# Designing a minibinder for a DUF4827 family protein

The target is a DUF4827 family protein from Bacteroidales.

Target sequence: MRINTKIVMASVLTGIMLSMSSCEETKSYSELLTEEEHAVNWYLAQHIVSLEIPQNGDFEVGEDAPYYKMDKDGYVYMQVINKGSETDRPEKGDLVYFRFMRLNLKNYQSSGSEVWEGNSEDLNFTSSSLVYGNNVLTSTTQYGEGIQVPLEYLGYDSEVNLIVKSPEGFTEDTSSCLPYVYNIRYFKAEY

Starting binder sequence: MKVRIYNPKTGKPIPEDLTGDILIFRVTVEEGEDGKPRLTSYPVDPDEARAALARGSLVAVVDNDDPWSINDLEKALEKAVQ

This is the structural model for those sequences.
């Protein structure tokens, strides 16, 4: 940004202060994507990462399991905590219930503050739901595609930690390029 | 260069003066389905990285000041293992 220093010194002091103050508020989309990438990389660098999805669903399980890169572009990473049912698996068109807690990775990286939010720990909140494989209903699409990825590989009653970059995340997070890690449990029936 | 691979076969040592926003991984390589290598990265500190390299593991050092993606790391590792 160019700043003319000669012409408006008295008024410009206020204008300069407002411009300097607003510079952080006017980050470009490209800058926001770069910050997202740094936060996700920083978080992934604290974990074991497998760059291939295991054959036959042979995911390692538990808090020490790797995060698996779940897509070619690297938008979704999944650590399996519980595989769920081997026989009772979601099918496209199913109404799937879920509860989650999620952590904003940009905020976590920048402040060190680990603030989880969601509906998993308070039964006064209703569970969330989506129609698996639906790309039309706003009641489903609001959650993005990333949160559905575990349903391709795991049964009902599964639990994962899931890193989702904004292009595959909740639609409310897309324009601000907000990446999250989620702890998610999926259910066949509301609880 | 945002990703630098240290291969035990080349004998290049990891510099002692790594500075800046650096991420370091030891990397295991397994033969995967279709012949494509299956790569797993494990975060390590510099001393662990040097020990891993000495034991024959690949080490990746990433300069996190430059924009990069996991695909950049994967591509660099695939080149190193061919």
């Amino acid at each position: 940004m160019r700043i003319n220093t000669k012409i408006v010194m008295a008024s410009v002091l206020t204008g300069i202060m407002l411009s300097m103050s607003s510079c952080e508020e006017t980050k470009s989309y490209s800058e926001l994507l770069t910050e997202e990438e740094h936060a996700v990389n920083w978080y992934l660098a604290q974990h074991i990462v497998s760059l291939e999805i295991p054959q036959n669903g042979d995911f390692e399980v538990g808090e020490d399991a790797p995060y698996y890169k779940m897509d070619k572009d690297g938008y979704v990473y999944m650590q399996v905590i519980n595989k769920g049912s081997e026989t009772d698996r979601p099918e496209k068109g199913d109404l799937v219930y879920f509860r989650f807690m999620r952590l904003n990775l940009k905020n976590y990286q920048s402040s060190g503050s680990e603030v989880w939010e969601g509906n998993s720990e308070d039964l006064n909140f209703t569970s969330s739901s989506l129609v698996y494989g639906n790309n039309v209903l706003t009641s489903t699409t609001q959650y993005g595609e990333g949160i559905q990825v575990p349903l391709e590989y795991l049964g009902y009653d599964s639990e994962v930690n899931l890193i989702v970059k904004s292009p595959e995340g909740f639609t409310e997070d897309t324009s601000s390029c907000l990446p999250y890690v989620y702890n998610i449990r999926y259910f066949k029936a509301e609880y | 260069m945002k990703v630098r691979i240290y291969n035990p076969k080349t004998g290049k040592p990891i510099p002692e003066d790594l500075t800046g926003d650096i991420l370091i991984f030891r990397v295991t390589v397994e033969e995967g389905e279709d012949g494509k290598p299956r790569l797993t990265s494990y975060p390590v500190d510099p001393d662990e990285a040097r020990a891993a390299l000495a034991r024959g593991s690949l080490v990746a050092v990433v300069d996190n000041d430059d924009p990069w993606s996991i695909n950049d790391l994967e591509k660099a590792l695939e080149k190193a293992v061919q």

All structures and binding changes here are predicted and scored by a model, not measured in the lab.

## Ser41→Leu

The binder mutation Ser41→Leu is far superior to the start by the score. Both residues pair the binder's third strand with target Val49 through backbone hydrogen bonding, but leucine also rests against that valine, and the added hydrophobic burial probably helps. Elsewhere, binder Pro67 meets target Thr34, while binder Ile70 loses contact with target Lys69 and Tyr77. This candidate becomes the parent sequence, the basis for comparison until a superior one replaces it.

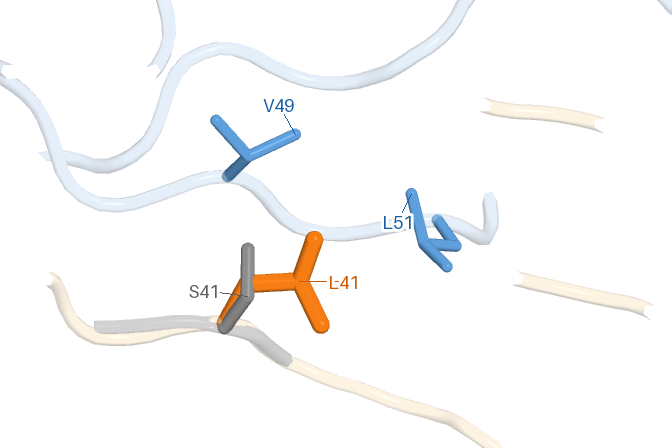
Ser41→Leu beside target Val49 and Leu51, with the old side chain gray, the new one orange and target residues blue. Each close-up shows one of several predicted models, with close polar atoms joined by dashes; the discussion ignores those that don't recur across predictions.

## Asp47→Glu and Asn71→Glu

Together, Asp47→Glu and Asn71→Glu score as far inferior to the parent sequence. Binder position 47 makes no lasting contact in either form. Binder Asn71 hydrogen-bonds to target Lys69 and the Lys72 backbone, whereas glutamate bonds to the target's Gly74 backbone and approaches its Glu37. Charge repulsion may contribute, though neither mutation is isolated here.

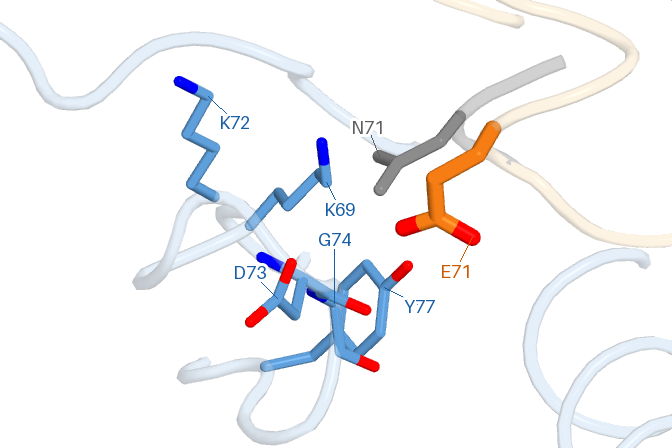
Asn71→Glu with target Lys69, Lys72, Asp73, Gly74 and Tyr77.

## Leu41→Tyr

Leu41→Tyr is far inferior by the score. Leucine fits against target Val49, but with tyrosine the model cannot place the binder reliably. The ring may be too bulky for the space beside the paired backbones.

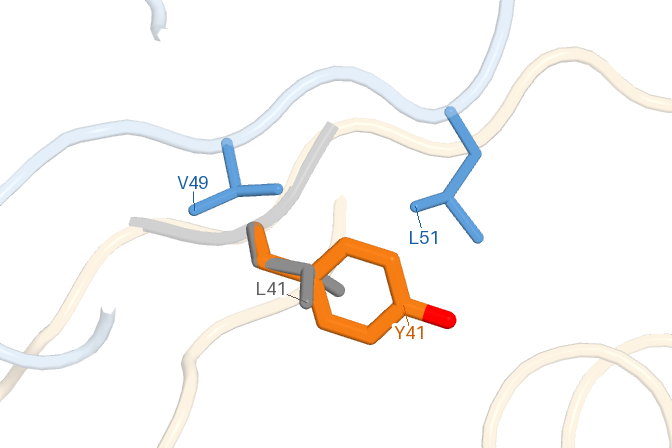
Leu41→Tyr with target Val49 and Leu51.

## Leu39→Phe

Leu39→Phe scores about level with the parent sequence, so leucine stays. Either residue bonds backbone to backbone with target Leu51 and leans on it, and the larger ring appears to add nothing.

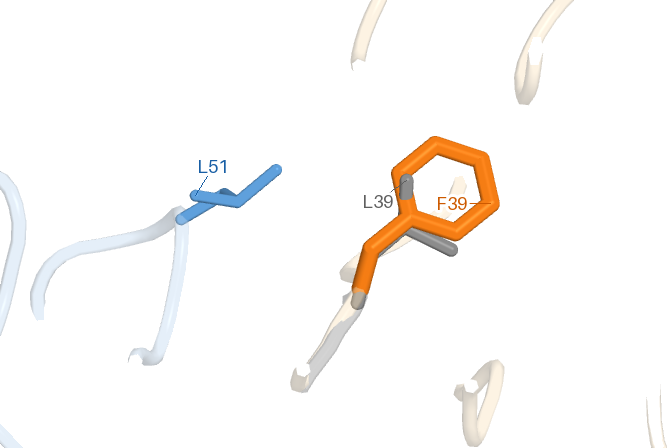
Leu39→Phe beside target Leu51.

## Glu33→Ala

Glu33→Ala leaves the score essentially unchanged and is not kept. In this binder loop, glutamate lies against target Gln55 while alanine only grazes it, suggesting that the contact matters little.

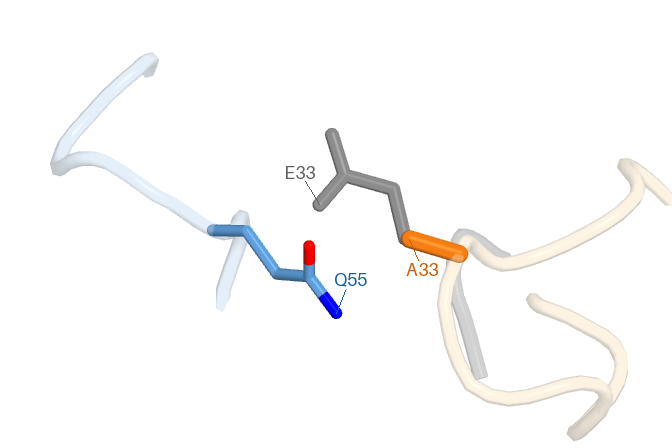
Glu33→Ala near target Gln55.

## Glu74→Gln

Glu74→Gln is superior by the score and enters the parent sequence. On the binder's second helix, glutamate forms a salt bridge with target Lys69 but sits near the negative target Glu52. Glutamine hydrogen-bonds to both and still contacts target Leu51. A neutral amide, both donor and acceptor, plausibly suits a spot between opposite charges.

Meanwhile, binder Asn71 gains a bond to the backbone of target Asp73, binder Asn64 loses its backbone bond to target His38, and binder Glu78 comes near target Glu52.

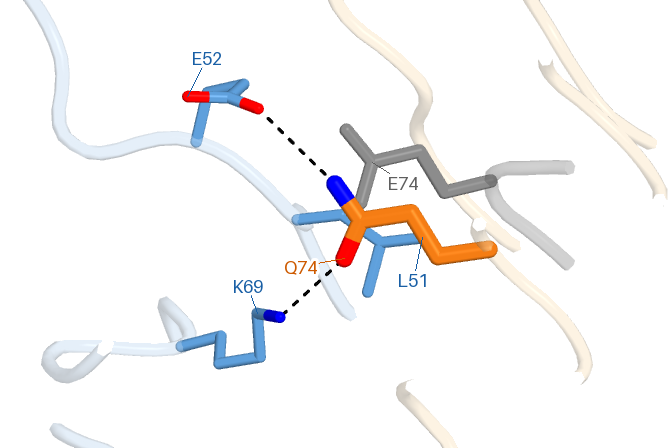
Glu74→Gln among target Leu51, Glu52 and Lys69.

## Phe25→Gly and Ile70→Lys

The candidate carrying Phe25→Gly and Ile70→Lys is far inferior by the score. In the parent sequence, Phe25 covers target Ala45, and Ile70 touches target Leu44 and Tyr77. With both replaced, no dependable binding arrangement emerges. Removing a ring from a strand or putting a charge against a nonpolar patch could each be responsible.

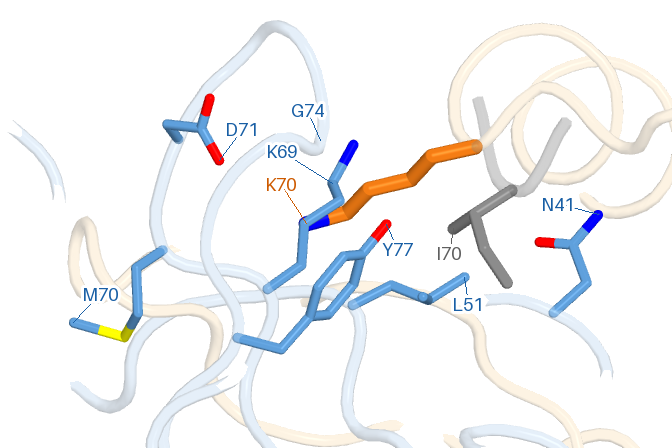
Ile70→Lys, overlaid on the earlier design's pose, with target residues including Asn41, Leu51, Lys69 and Tyr77.

## Thr40→Glu and Asp45→Val

Thr40→Glu with Asp45→Val scores as far inferior. Binder Thr40 only skims target Ile48, Val49 and Ser50; glutamate settles against that serine but nears target Glu60, which may repel it. Binder position 45 has no persistent contact either way, although an effect on its own loop cannot be excluded.

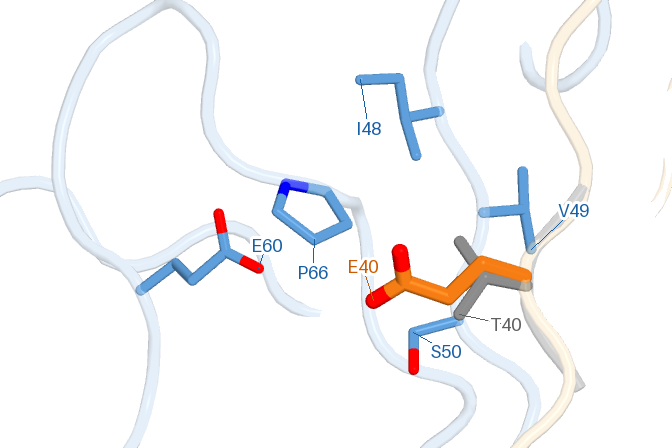
Thr40→Glu with target Ile48, Val49, Ser50, Glu60 and Pro66.

## Asn64→Glu

By the score, Asn64→Glu is inferior to the parent sequence. The loop asparagine brushes target His38, and glutamate brushes target Trp42 as well, while binder Ile70 picks up target Lys69. These small changes do not explain the decline.

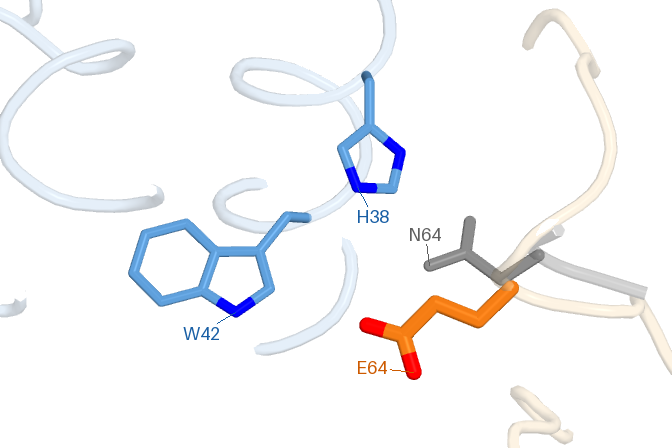
Asn64→Glu near target His38 and Trp42.

## Pro46→Gln

Pro46→Gln scores on a par with the parent sequence and is set aside. Neither residue, in the binder's first helix, engages the target consistently.

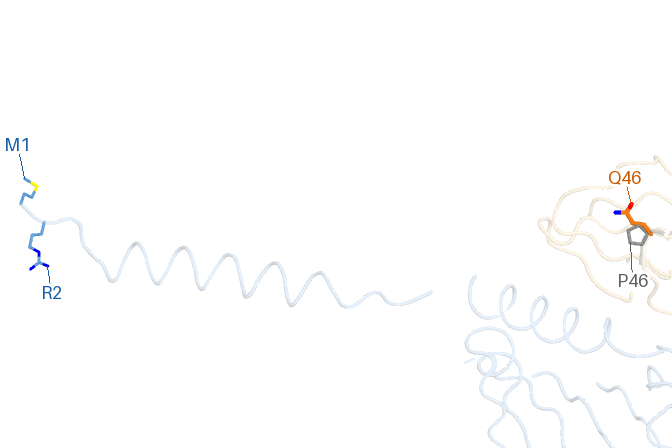
Pro46→Gln with target Met1 and Arg2.

## Asn64→Ser

Asn64→Ser proves far inferior by the score. Serine loses the faint touch on target His38, and binder Ile70 again gains target Lys69, which hardly accounts for so large a drop. Since both a longer and a shorter replacement fare worse, asparagine may help shape the binder's loop.

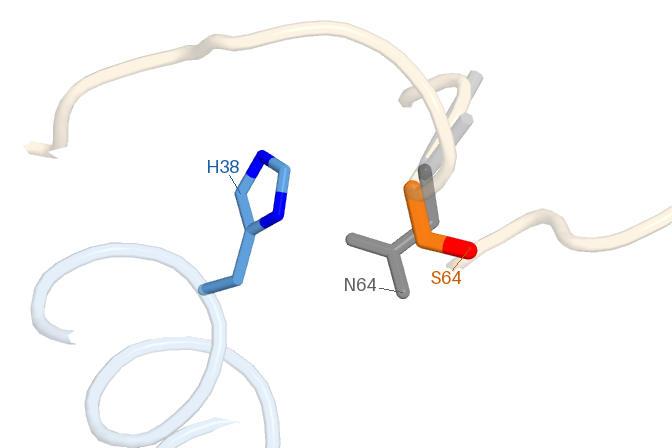
Asn64→Ser near target His38.

## Asn71→Glu

On its own, Asn71→Glu is inferior by the score. Asparagine hydrogen-bonds to target Lys69 and the backbone of target Lys72 and Asp73. Glutamate forms a salt bridge with that Lys69, touches Asp73 and bonds to the target's Gly74 backbone, but lies near target Glu37. Binder Ile70 also loses target Leu44. The salt bridge apparently cannot repay the loss of an amide donor and the added charge in acidic surroundings.

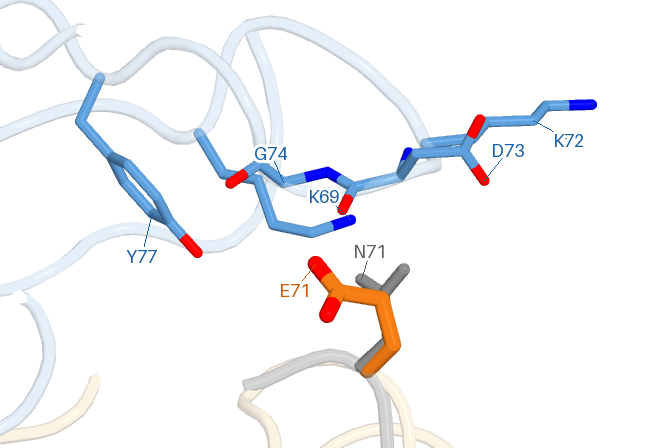
Asn71→Glu beside target Lys69, Lys72, Asp73, Gly74 and Tyr77.

## Leu23→Tyr and Ile70→Gln

Leu23→Tyr with Ile70→Gln is superior by the score, and both mutations are carried forward. On the binder's second strand, tyrosine rests on target Ala45 as leucine does. Binder Gln70 preserves the packing against target Leu44 and Tyr77 and adds a hydrogen bond to target Asn41. That bond is a plausible source of the gain, but the credit cannot be assigned to either mutation alone.

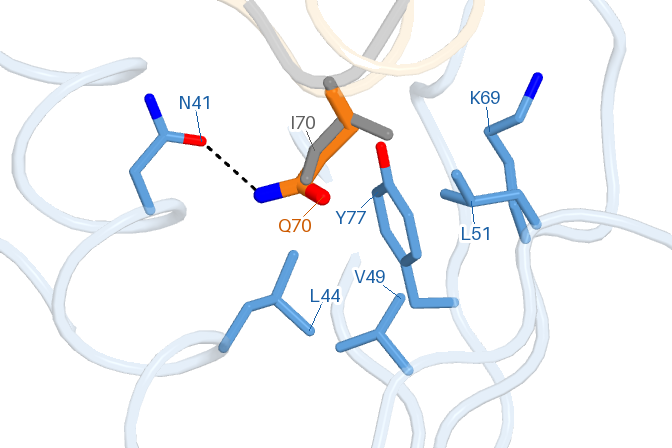
Ile70→Gln with target residues including Asn41, Leu44 and Tyr77.

## Leu39→Ile

Leu39→Ile is comparable to the parent sequence by the score, and leucine remains. Backbone pairing and packing with target Leu51 both persist. As with phenylalanine, the exact hydrophobic shape seems unimportant here.

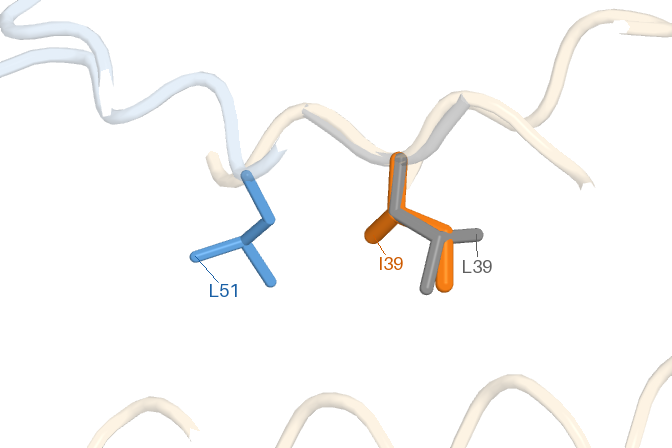
Leu39→Ile beside target Leu51.

## Phe25→Met

The score rates Phe25→Met far inferior. Methionine fails to hold the ring's contact with target Ala45, and the binder shifts. Its Tyr23 and Pro67 now touch target Asn41, and its Trp68 bonds to that residue by side chain instead of backbone. Binder Gln70 loses its bond to the same asparagine, and binder Leu41 its packing with target Val49. The rigid ring probably helps seat the whole interface.

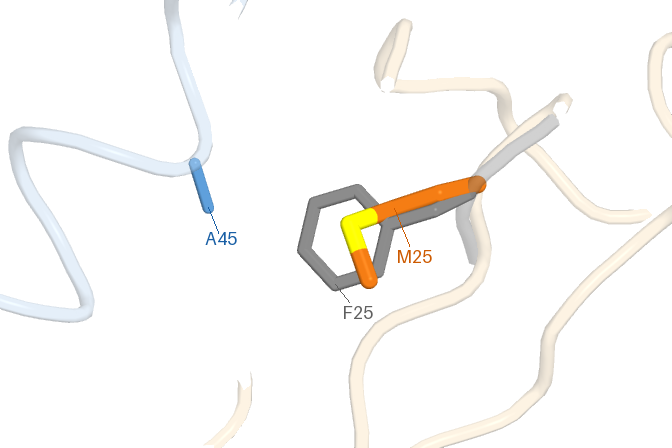
Phe25→Met near target Ala45.

## Tyr42→Ile and Asn71→Tyr

Combining Tyr42→Ile and Asn71→Tyr gives a far inferior score. Binder Ile42 still contacts target Ile48, but binder Tyr71 gives up the hydrogen bonds to target Lys69, Lys72 and Asp73 and finds no stable partner. Binder Leu41 also loses its packing with target Val49, while binder Pro67 meets target Thr34. The missing bonds are a likely cause, though either mutation may contribute.

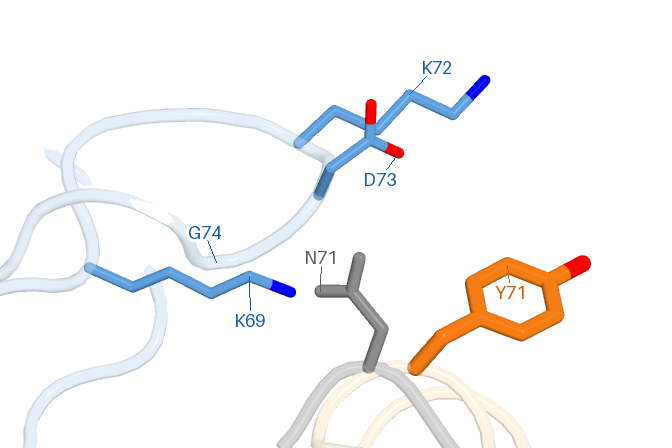
Asn71→Tyr with target Lys69, Lys72, Asp73 and Gly74.

## Glu33→Ala

In the current parent sequence, Glu33→Ala again makes little difference to the score and is not adopted. This time alanine, like glutamate, lies against target Gln55.

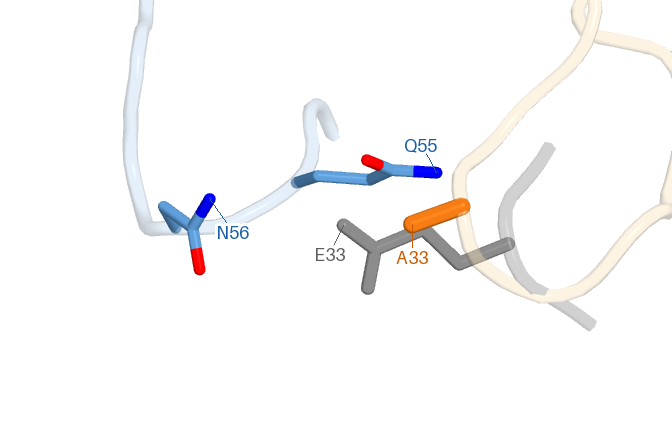
Glu33→Ala near target Gln55 and Asn56.

## Glu33→Gln

Glu33→Gln roughly ties with the parent sequence, so glutamate stays. Contact with target Gln55 survives, and the charge appears dispensable.

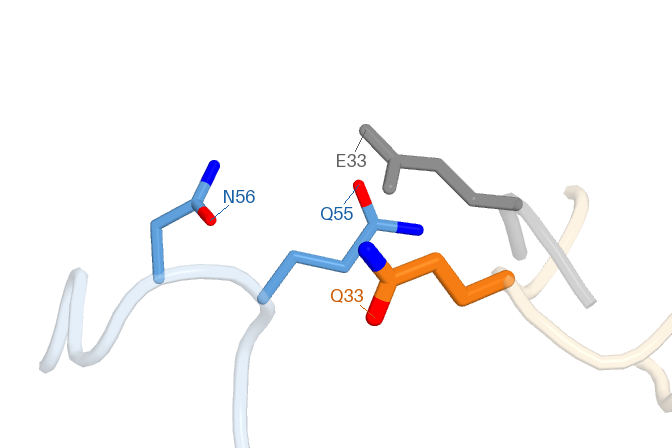
Glu33→Gln near target Gln55 and Asn56.

## What the predictions favor

The best design carries Leu23→Tyr, Ser41→Leu, Ile70→Gln and Glu74→Gln. It is far superior to the start by the score, and its interface is predicted with confidence.

Final binder sequence: MKVRIYNPKTGKPIPEDLTGDIYIFRVTVEEGEDGKPRLTLYPVDPDEARAALARGSLVAVVDNDDPWSQNDLQKALEKAVQ

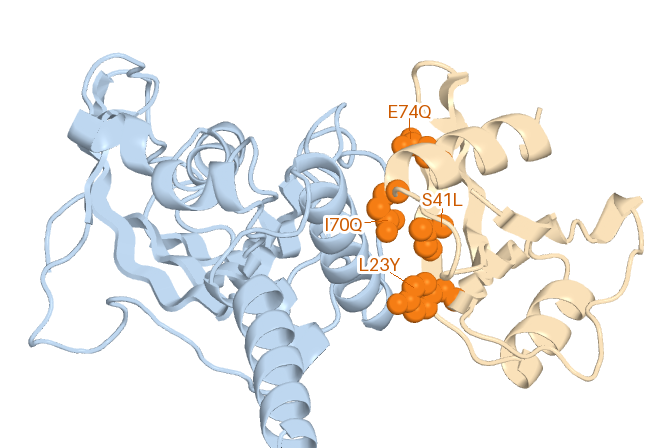
The final complex, with the target pale blue, the binder pale orange and side chains that differ from the start as orange spheres.

The predictions favor a binder strand whose positions 39 and 41 pair with the backbone of target Leu51 and Val49 and cover them with hydrophobic side chains. Position 39 accepts leucine, isoleucine or phenylalanine, whereas 41 strongly prefers leucine to serine or tyrosine. On the second strand, binder Phe25 and Tyr23 cover target Ala45, and the ring at 25 appears especially important.

Along the binder's second helix, the predictions favor neutral amides: Asn71 for the target loop around Lys72, Gln74 between target Glu52 and Lys69, and Gln70, tested only alongside Tyr23, for target Asn41. Binder Asn64 is worth retaining despite its scant contact, while positions 33 and 46 tolerate the changes tried.

The choices to avoid for predicted binding are tyrosine at binder position 41, loss of the ring at 25, and acids at 71 or 74, even where they offer a salt bridge. Glutamate at 40, lysine at 70 and tyrosine at 71 are also suspect, though each is seen only with a second mutation.